Student: What surface does the binder cover on our target, a putative phosphoglycerate mutase from Microbacterium sp. BK668?
The target sequence is: MKRLILVRHAEPEWPSGQAIGRRDPPLSAEGREQARALARALSDQPVAQVFSSSRARAVQTGESIAELQRIPVEVPPEDFFNDFAIGDWEGRPQAELQADPLFQAFLSDPAGVIPPGAPESVESLHHLQDRVEAGLRRVFEAVGDADCGLVVTHADIVRIALTSLLDIDATRFLRFAVPRASITVVEKPLEKPTLSRLGWTTGDDL
The starting binder is: MSSGDEIELDDKQLESLIEQLIYSIKRLKQLERELKKNPDDPELRRKVRRQAQSVKYALKFLRRVSPEKYRKVIRQEFR

Predicted starting complex, target first:
């Protein structure tokens, strides 16, 4: 595989400024337009297979990308590319979370702080690393010697994937800006991984 | 007197950290028992290593913000 394309899902039908986590809103009307724009921007890429998070917003984005070229779409049963499990932080306004001391503790020590919630609704940074790395191995095995694989996922999954591929400490993952409906590209991910595009959007001429 | 010069957690938030840490320790013990039954499973070895890292960093954080509760968790879960 010569190129890995990581896509953050398009705009969901969800209140602005609220954390989503593993809640499952579909794409908004604007999100569907963004997904079509992503499909056009990626139409010249030799994508052998699309992999997706199980979240509707990711699946719908991936199906739009894959539609014209009839690219196979896989949602791995292990759900490697699902969003970070953030438990009780789901649905909370970002401004409220920013004022929350436990959320601030997570931001300063993401390796040491697990989000609050029922045990099945949360995960550690290390569990997140583990499943993202396993997902990347699945992508590399499935795509093999073909030119390009594509993953539709969430901001924090793109961030962790980048820390893994670029040998960056995973606690630094929040330093990558990954907008909704954005494209991130890693060249030669198995040899000499090179980040050639980070968080590029079709509506942004820069 | 506050000893948290960077972060001050209330009792509920501290109990949340402790609850998550205890579940993480129990998960580690479960994975270690599973590994004993299938010692050559590389996927299971990787899961044990990652879970151990999670417990280590969570314990380190708890020790920094509440040494007393850290000692209580250690006595309770590792005796």

Tutor: It covers short helices and loops running roughly from the target's Asp100 to Arg137, with a nonpolar stretch around Leu102, Ala105 and Val113 and a more polar one around His126 and Asp130. All structures and binding effects here are computed, not measured.

Student: Is the binder mutant with E43Y, R50M and F61T bad news for binding?

Tutor: Yes, it is predicted to be far worse, with no reliable pose. In the starting binder's second helix, Glu43 only grazes the target, Arg50 forms a salt bridge with the target's Glu133, and Phe61 lies against its Ala105, Asp109, Gly112 and Val113. Losing the bridge or the ring could matter, but the effects are entangled.

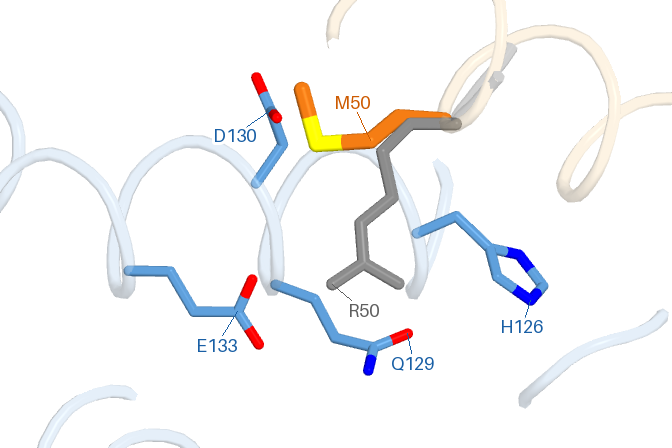
R50M, overlaid on the earlier pose near the target's His126, Gln129, Asp130 and Glu133, with the old side chain gray, the new one orange and target residues blue. In every panel, a dashed line is a polar contact in that particular model; the description keeps to bonds found in a majority of the models.

Student: Does Y70R help or hurt?

Tutor: It hurts the predicted binding badly. Neither side chain at this third-helix position keeps a steady contact with the target, so the interface offers no explanation. The tyrosine may support the binder's own fold.

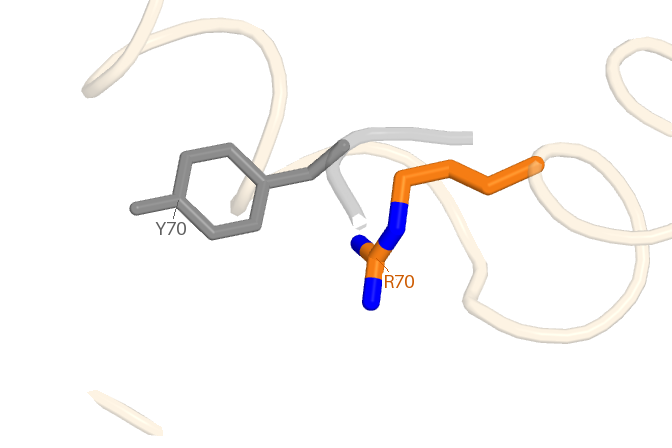
Y70R, with the old binder overlaid on the new pose and no target residue close enough to draw.

Student: Claim: the L9Y mutant and the baseline, our best design so far, bind about equally. True or false?

Tutor: False; the mutant is expected to bind far worse. Leu9, in the loop before the binder's first helix, rests on the target's Pro101 and Leu102. Tyrosine keeps Pro101 but trades Leu102 for Ala105, and the pose shifts, suggesting that the larger ring fits poorly.

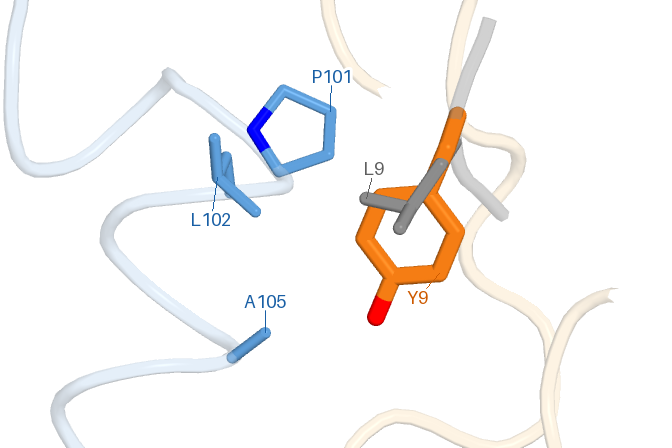
L9Y beside the target's Pro101, Leu102 and Ala105.

Student: Is Q13D bad news?

Tutor: No, it's good news in the prediction, and this mutant becomes the baseline. Gln13, in the first helix, hydrogen-bonds to the target's Asp100 and touches its Leu102. Aspartate gives up both and puts a negative charge near Asp100, which would normally repel. The binder's Arg50 gains contact with the target's His126, but the contacts don't really explain the improvement.

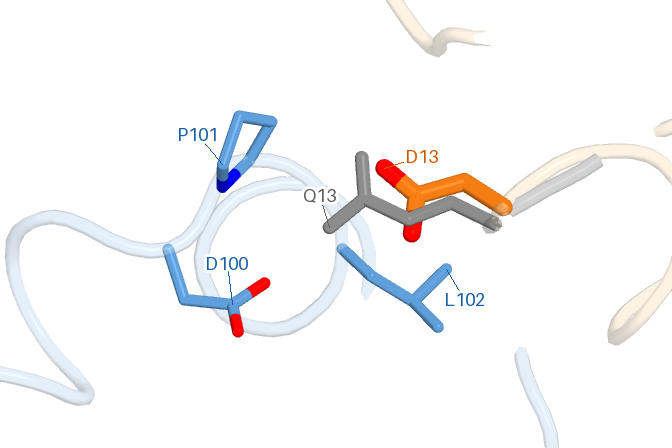
Q13D beside the target's Asp100, Pro101 and Leu102.

Student: With Asp13 in place, does R50I help or hurt?

Tutor: Neither; predicted binding is about the same, so the baseline keeps arginine. Isoleucine loses the target's Gln129 and the Glu133 salt bridge, keeps His126 and Asp130, and adds His127. The binder's Gln51 gains a hydrogen bond to His127, while its Ser54 and Phe61 slip off the target's His126 and Ala105, respectively. The salt bridge appears replaceable.

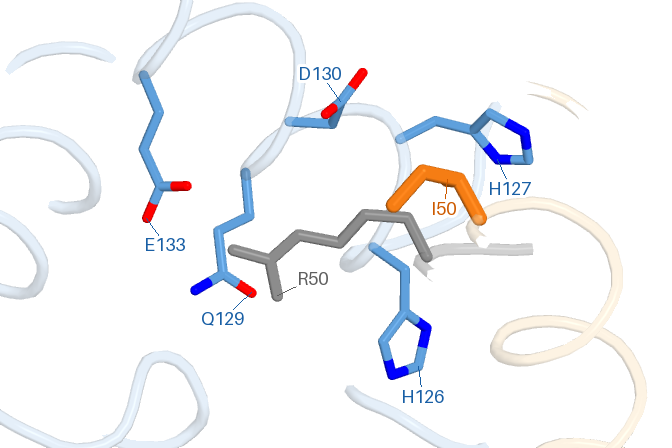
R50I among the target's His126, His127, Gln129, Asp130 and Glu133.

Student: True or false: the mutant with L17Y, Y23F and R27E matches the baseline?

Tutor: False; it is predicted to bind far worse, and its placement is uncertain. Along the baseline's first helix, Leu17 meets the target's Leu102 and Val113, Tyr23 lies on its Pro119, and Arg27 brushes its His127. Tyrosine might crowd the leucine's nonpolar site, though the lost hydroxyl or reversed charge could also contribute.

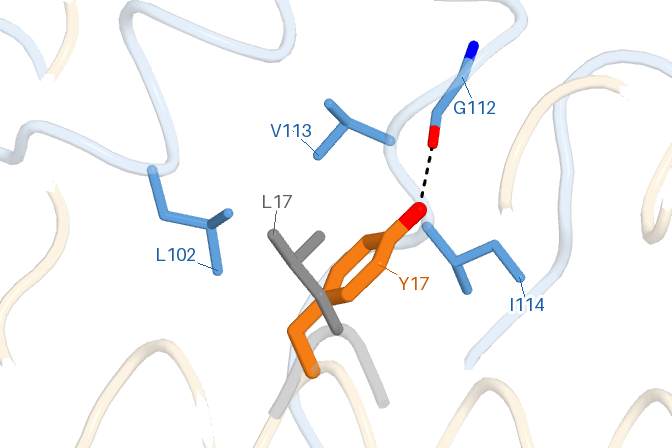
L17Y near the target's Leu102, Gly112, Val113 and Ile114.

Student: Is combining L9E, Y57Q and F61R bad news?

Tutor: Yes, the predicted loss is large, and no dependable pose emerges. The binder's Tyr57 normally lies against the target's Ala111 and His126. It, Leu9 and Phe61 all give way to polar or charged residues, which probably suit these packing sites poorly.

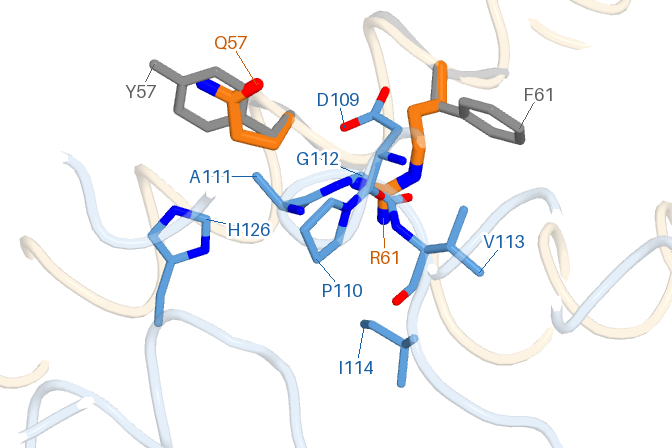
F61R and Y57Q, overlaid on the earlier pose near the target's Asp109, Ala111, Gly112, Val113 and His126.

Student: Do L9F, Q20M and R46Y together help or hurt?

Tutor: They hurt the predicted binding greatly, leaving the pose unsettled. The binder's Gln20 touches the target's Ile114 and hydrogen-bonds to the backbone of Pro115 and Gly117; methionine lacks the amide for those bonds. The binder also swaps Leu9 and Arg46, which sits against the target's Arg137, for rings, so the cause stays open.

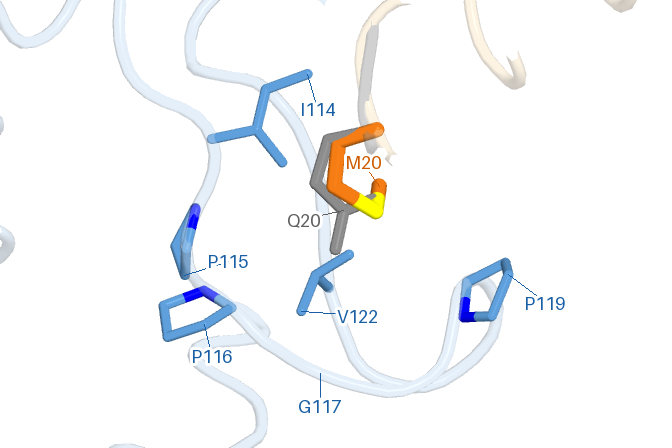
Q20M, overlaid on the earlier pose near the target's Ile114, Pro115, Pro116 and Gly117.

Student: Claim: Q20N, Y23L and R50V together leave binding about unchanged. True or false?

Tutor: False; the mutant is expected to be far worse, with no trustworthy pose. Asparagine keeps an amide but may be too short to reach the target's backbone. Leucine removes the ring on the target's Pro119, and valine removes the bridge to its Glu133. No single substitution can be blamed.

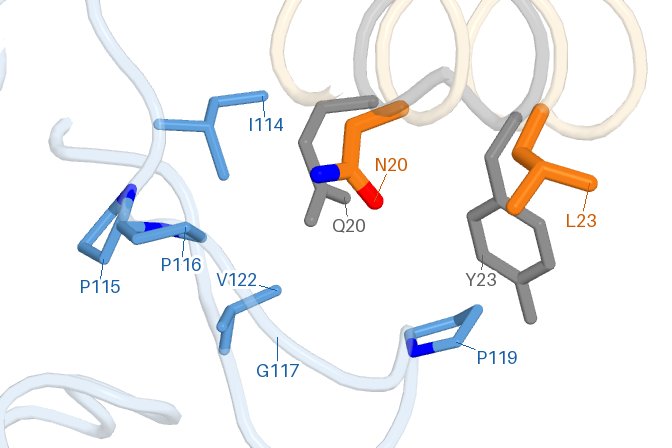
Q20N and Y23L, overlaid on the earlier pose near the target's Ile114, Pro115, Gly117 and Pro119.

Student: Is S16I bad news?

Tutor: Yes, it is far worse in the prediction, and the binder cannot be placed with confidence. Ser16, in the first helix, only skims the target's Leu102 and Pro116. There may be too little room for a bulky, branched side chain.

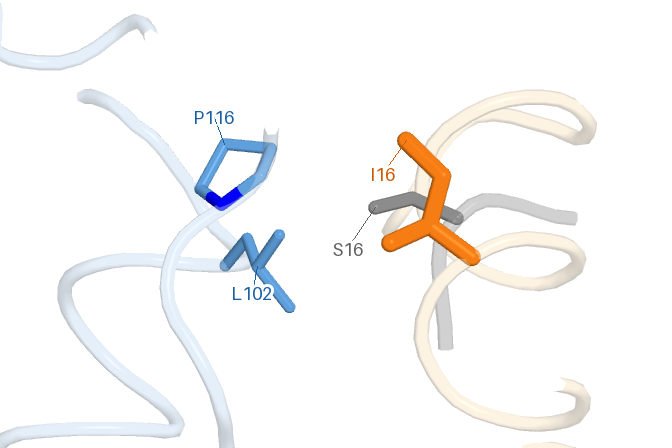
S16I beside the target's Leu102 and Pro116.

Student: Does R46W help or hurt?

Tutor: It hurts the predicted binding. Arg46, in the binder's second helix, leans on the target's Arg137 despite their like charges. Tryptophan removes that repulsion but makes no lasting contact, so the flexible arginine's packing may be worth its cost.

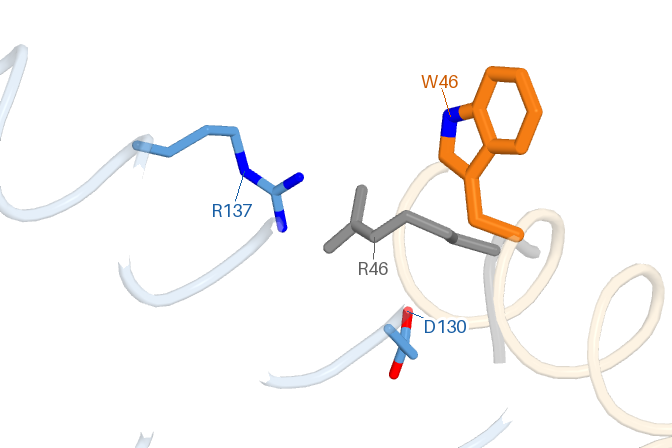
R46W near the target's Asp130 and Arg137.

Student: True or false: the mutant with I7V, S24D and R27K binds about as well as the baseline?

Tutor: False; it is predicted to bind far worse. At the binder's loop position 7, valine keeps the target's Gln104 and Ala105 but loses Pro101. The new Asp24 grazes the target's Ile114 as serine does, and Lys27 loses a faint contact with its His127. Elsewhere, the binder's Leu17 leaves the target's Val113 and Gln20 loses its backbone hydrogen bonds, so the combination seems to unseat the first helix.

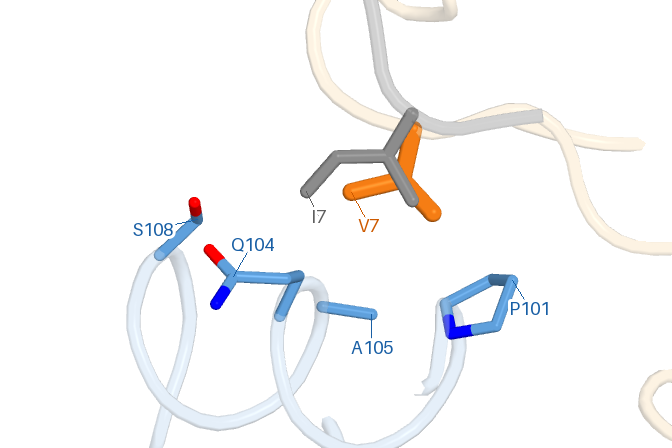
I7V beside the target's Pro101, Gln104, Ala105 and Ser108.

Student: Is combining L9V, Q53H and Y57S bad news?

Tutor: Yes, predicted binding falls sharply, with no clear pose. The binder's Gln53 and Tyr57 both rest on the target's His126. Serine and valine offer less packing surface than Tyr57 and Leu9, a plausible cause, though the new histidine may also contribute.

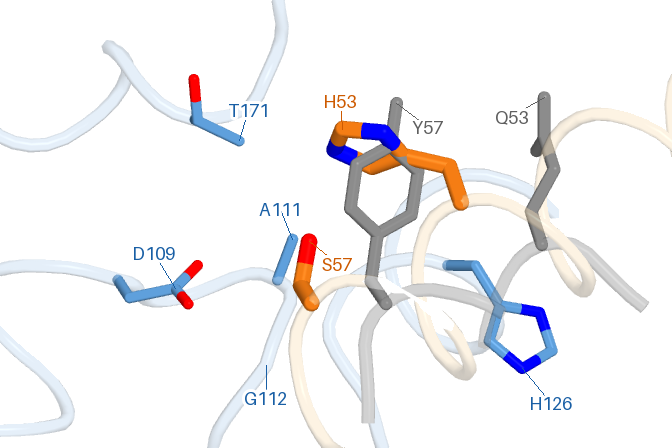
Y57S and Q53H near the target's Asp109, Ala111, Gly112 and His126.

Student: Does F61D alone help or hurt?

Tutor: It hurts the predicted binding severely, and the pose becomes unreliable. A small negative group replaces the ring covering the target's Ala105, Gly112 and Val113, next to its acidic Asp109. Lost nonpolar packing would also fit the threonine and arginine mutants, although those carry other substitutions.

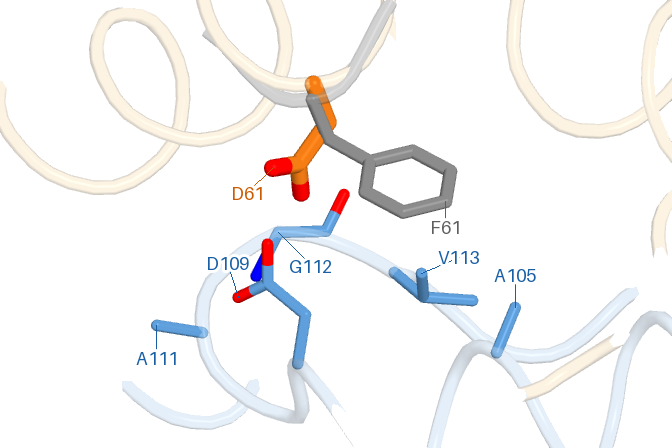
F61D, overlaid on the earlier pose near the target's Ala105, Asp109, Gly112 and Val113.

Student: Claim: the mutant with R50T, Q53K and S54T and the baseline bind about equally. True or false?

Tutor: False; the mutant is predicted to bind better and becomes the baseline. The binder's Thr50 gives up the target's Gln129 and Glu133 but touches His126, His127 and Asp130, and Lys53 stays on His126. Thr54 keeps serine's hydrogen bond to the target's Ser124 and now nestles against Ser124 and His127 instead of His126. The binder's Arg46 also reaches the target's Asp130. A closer fit around the histidines may explain the gain, which belongs to the three substitutions jointly.

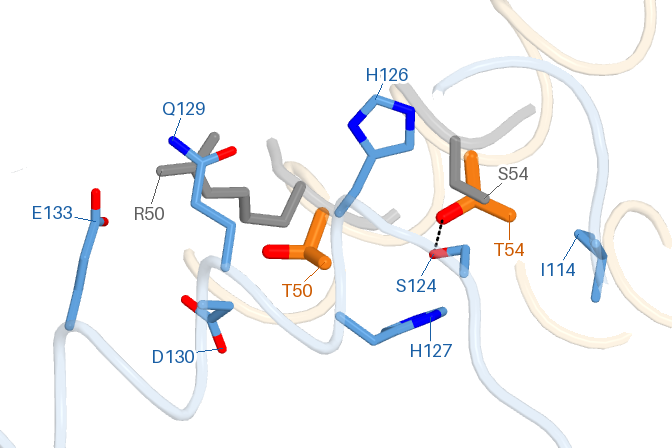
R50T and S54T near the target's Ser124, His126, His127, Asp130 and Glu133.

Student: Which design is best overall?

Tutor: That one, carrying Q13D, R50T, Q53K and S54T. It is predicted to bind better than the start, with a confidently modelled interface.
Its sequence is: MSSGDEIELDDKDLESLIEQLIYSIKRLKQLERELKKNPDDPELRRKVRTQAKTVKYALKFLRRVSPEKYRKVIRQEFR

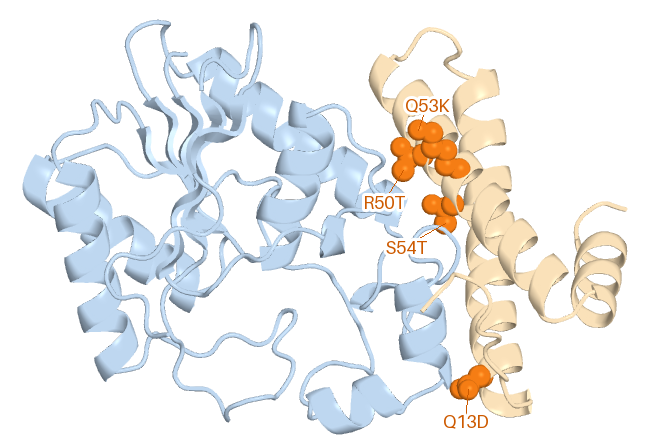
The final complex, with the target pale blue, the binder pale orange and side chains that differ from the start as orange spheres.

Student: So what does this target want from a binder?

Tutor: The predictions favor nonpolar packing by the binder's Leu9 on the target's Pro101 and Phe61 over its Ala105, Gly112 and Val113. They favor a small residue at binder position 16, aspartate at 13 and tyrosine at 70, the last two for unclear reasons. The binder's Ile7, Leu17, Tyr23, Tyr57 and backbone-bonding Gln20 look worth keeping, though each is changed only in combination.

Around the target's histidines, they favor the binder's Thr50, Lys53 and Thr54 as a set. In that design, the binder's Arg46 and Arg64 form salt bridges with the target's Asp130 and Asp109, respectively, and no bridge to Glu133 is needed. They disfavor tyrosine at binder position 9, isoleucine at 16, tryptophan at 46, aspartate at 61 and arginine at 70.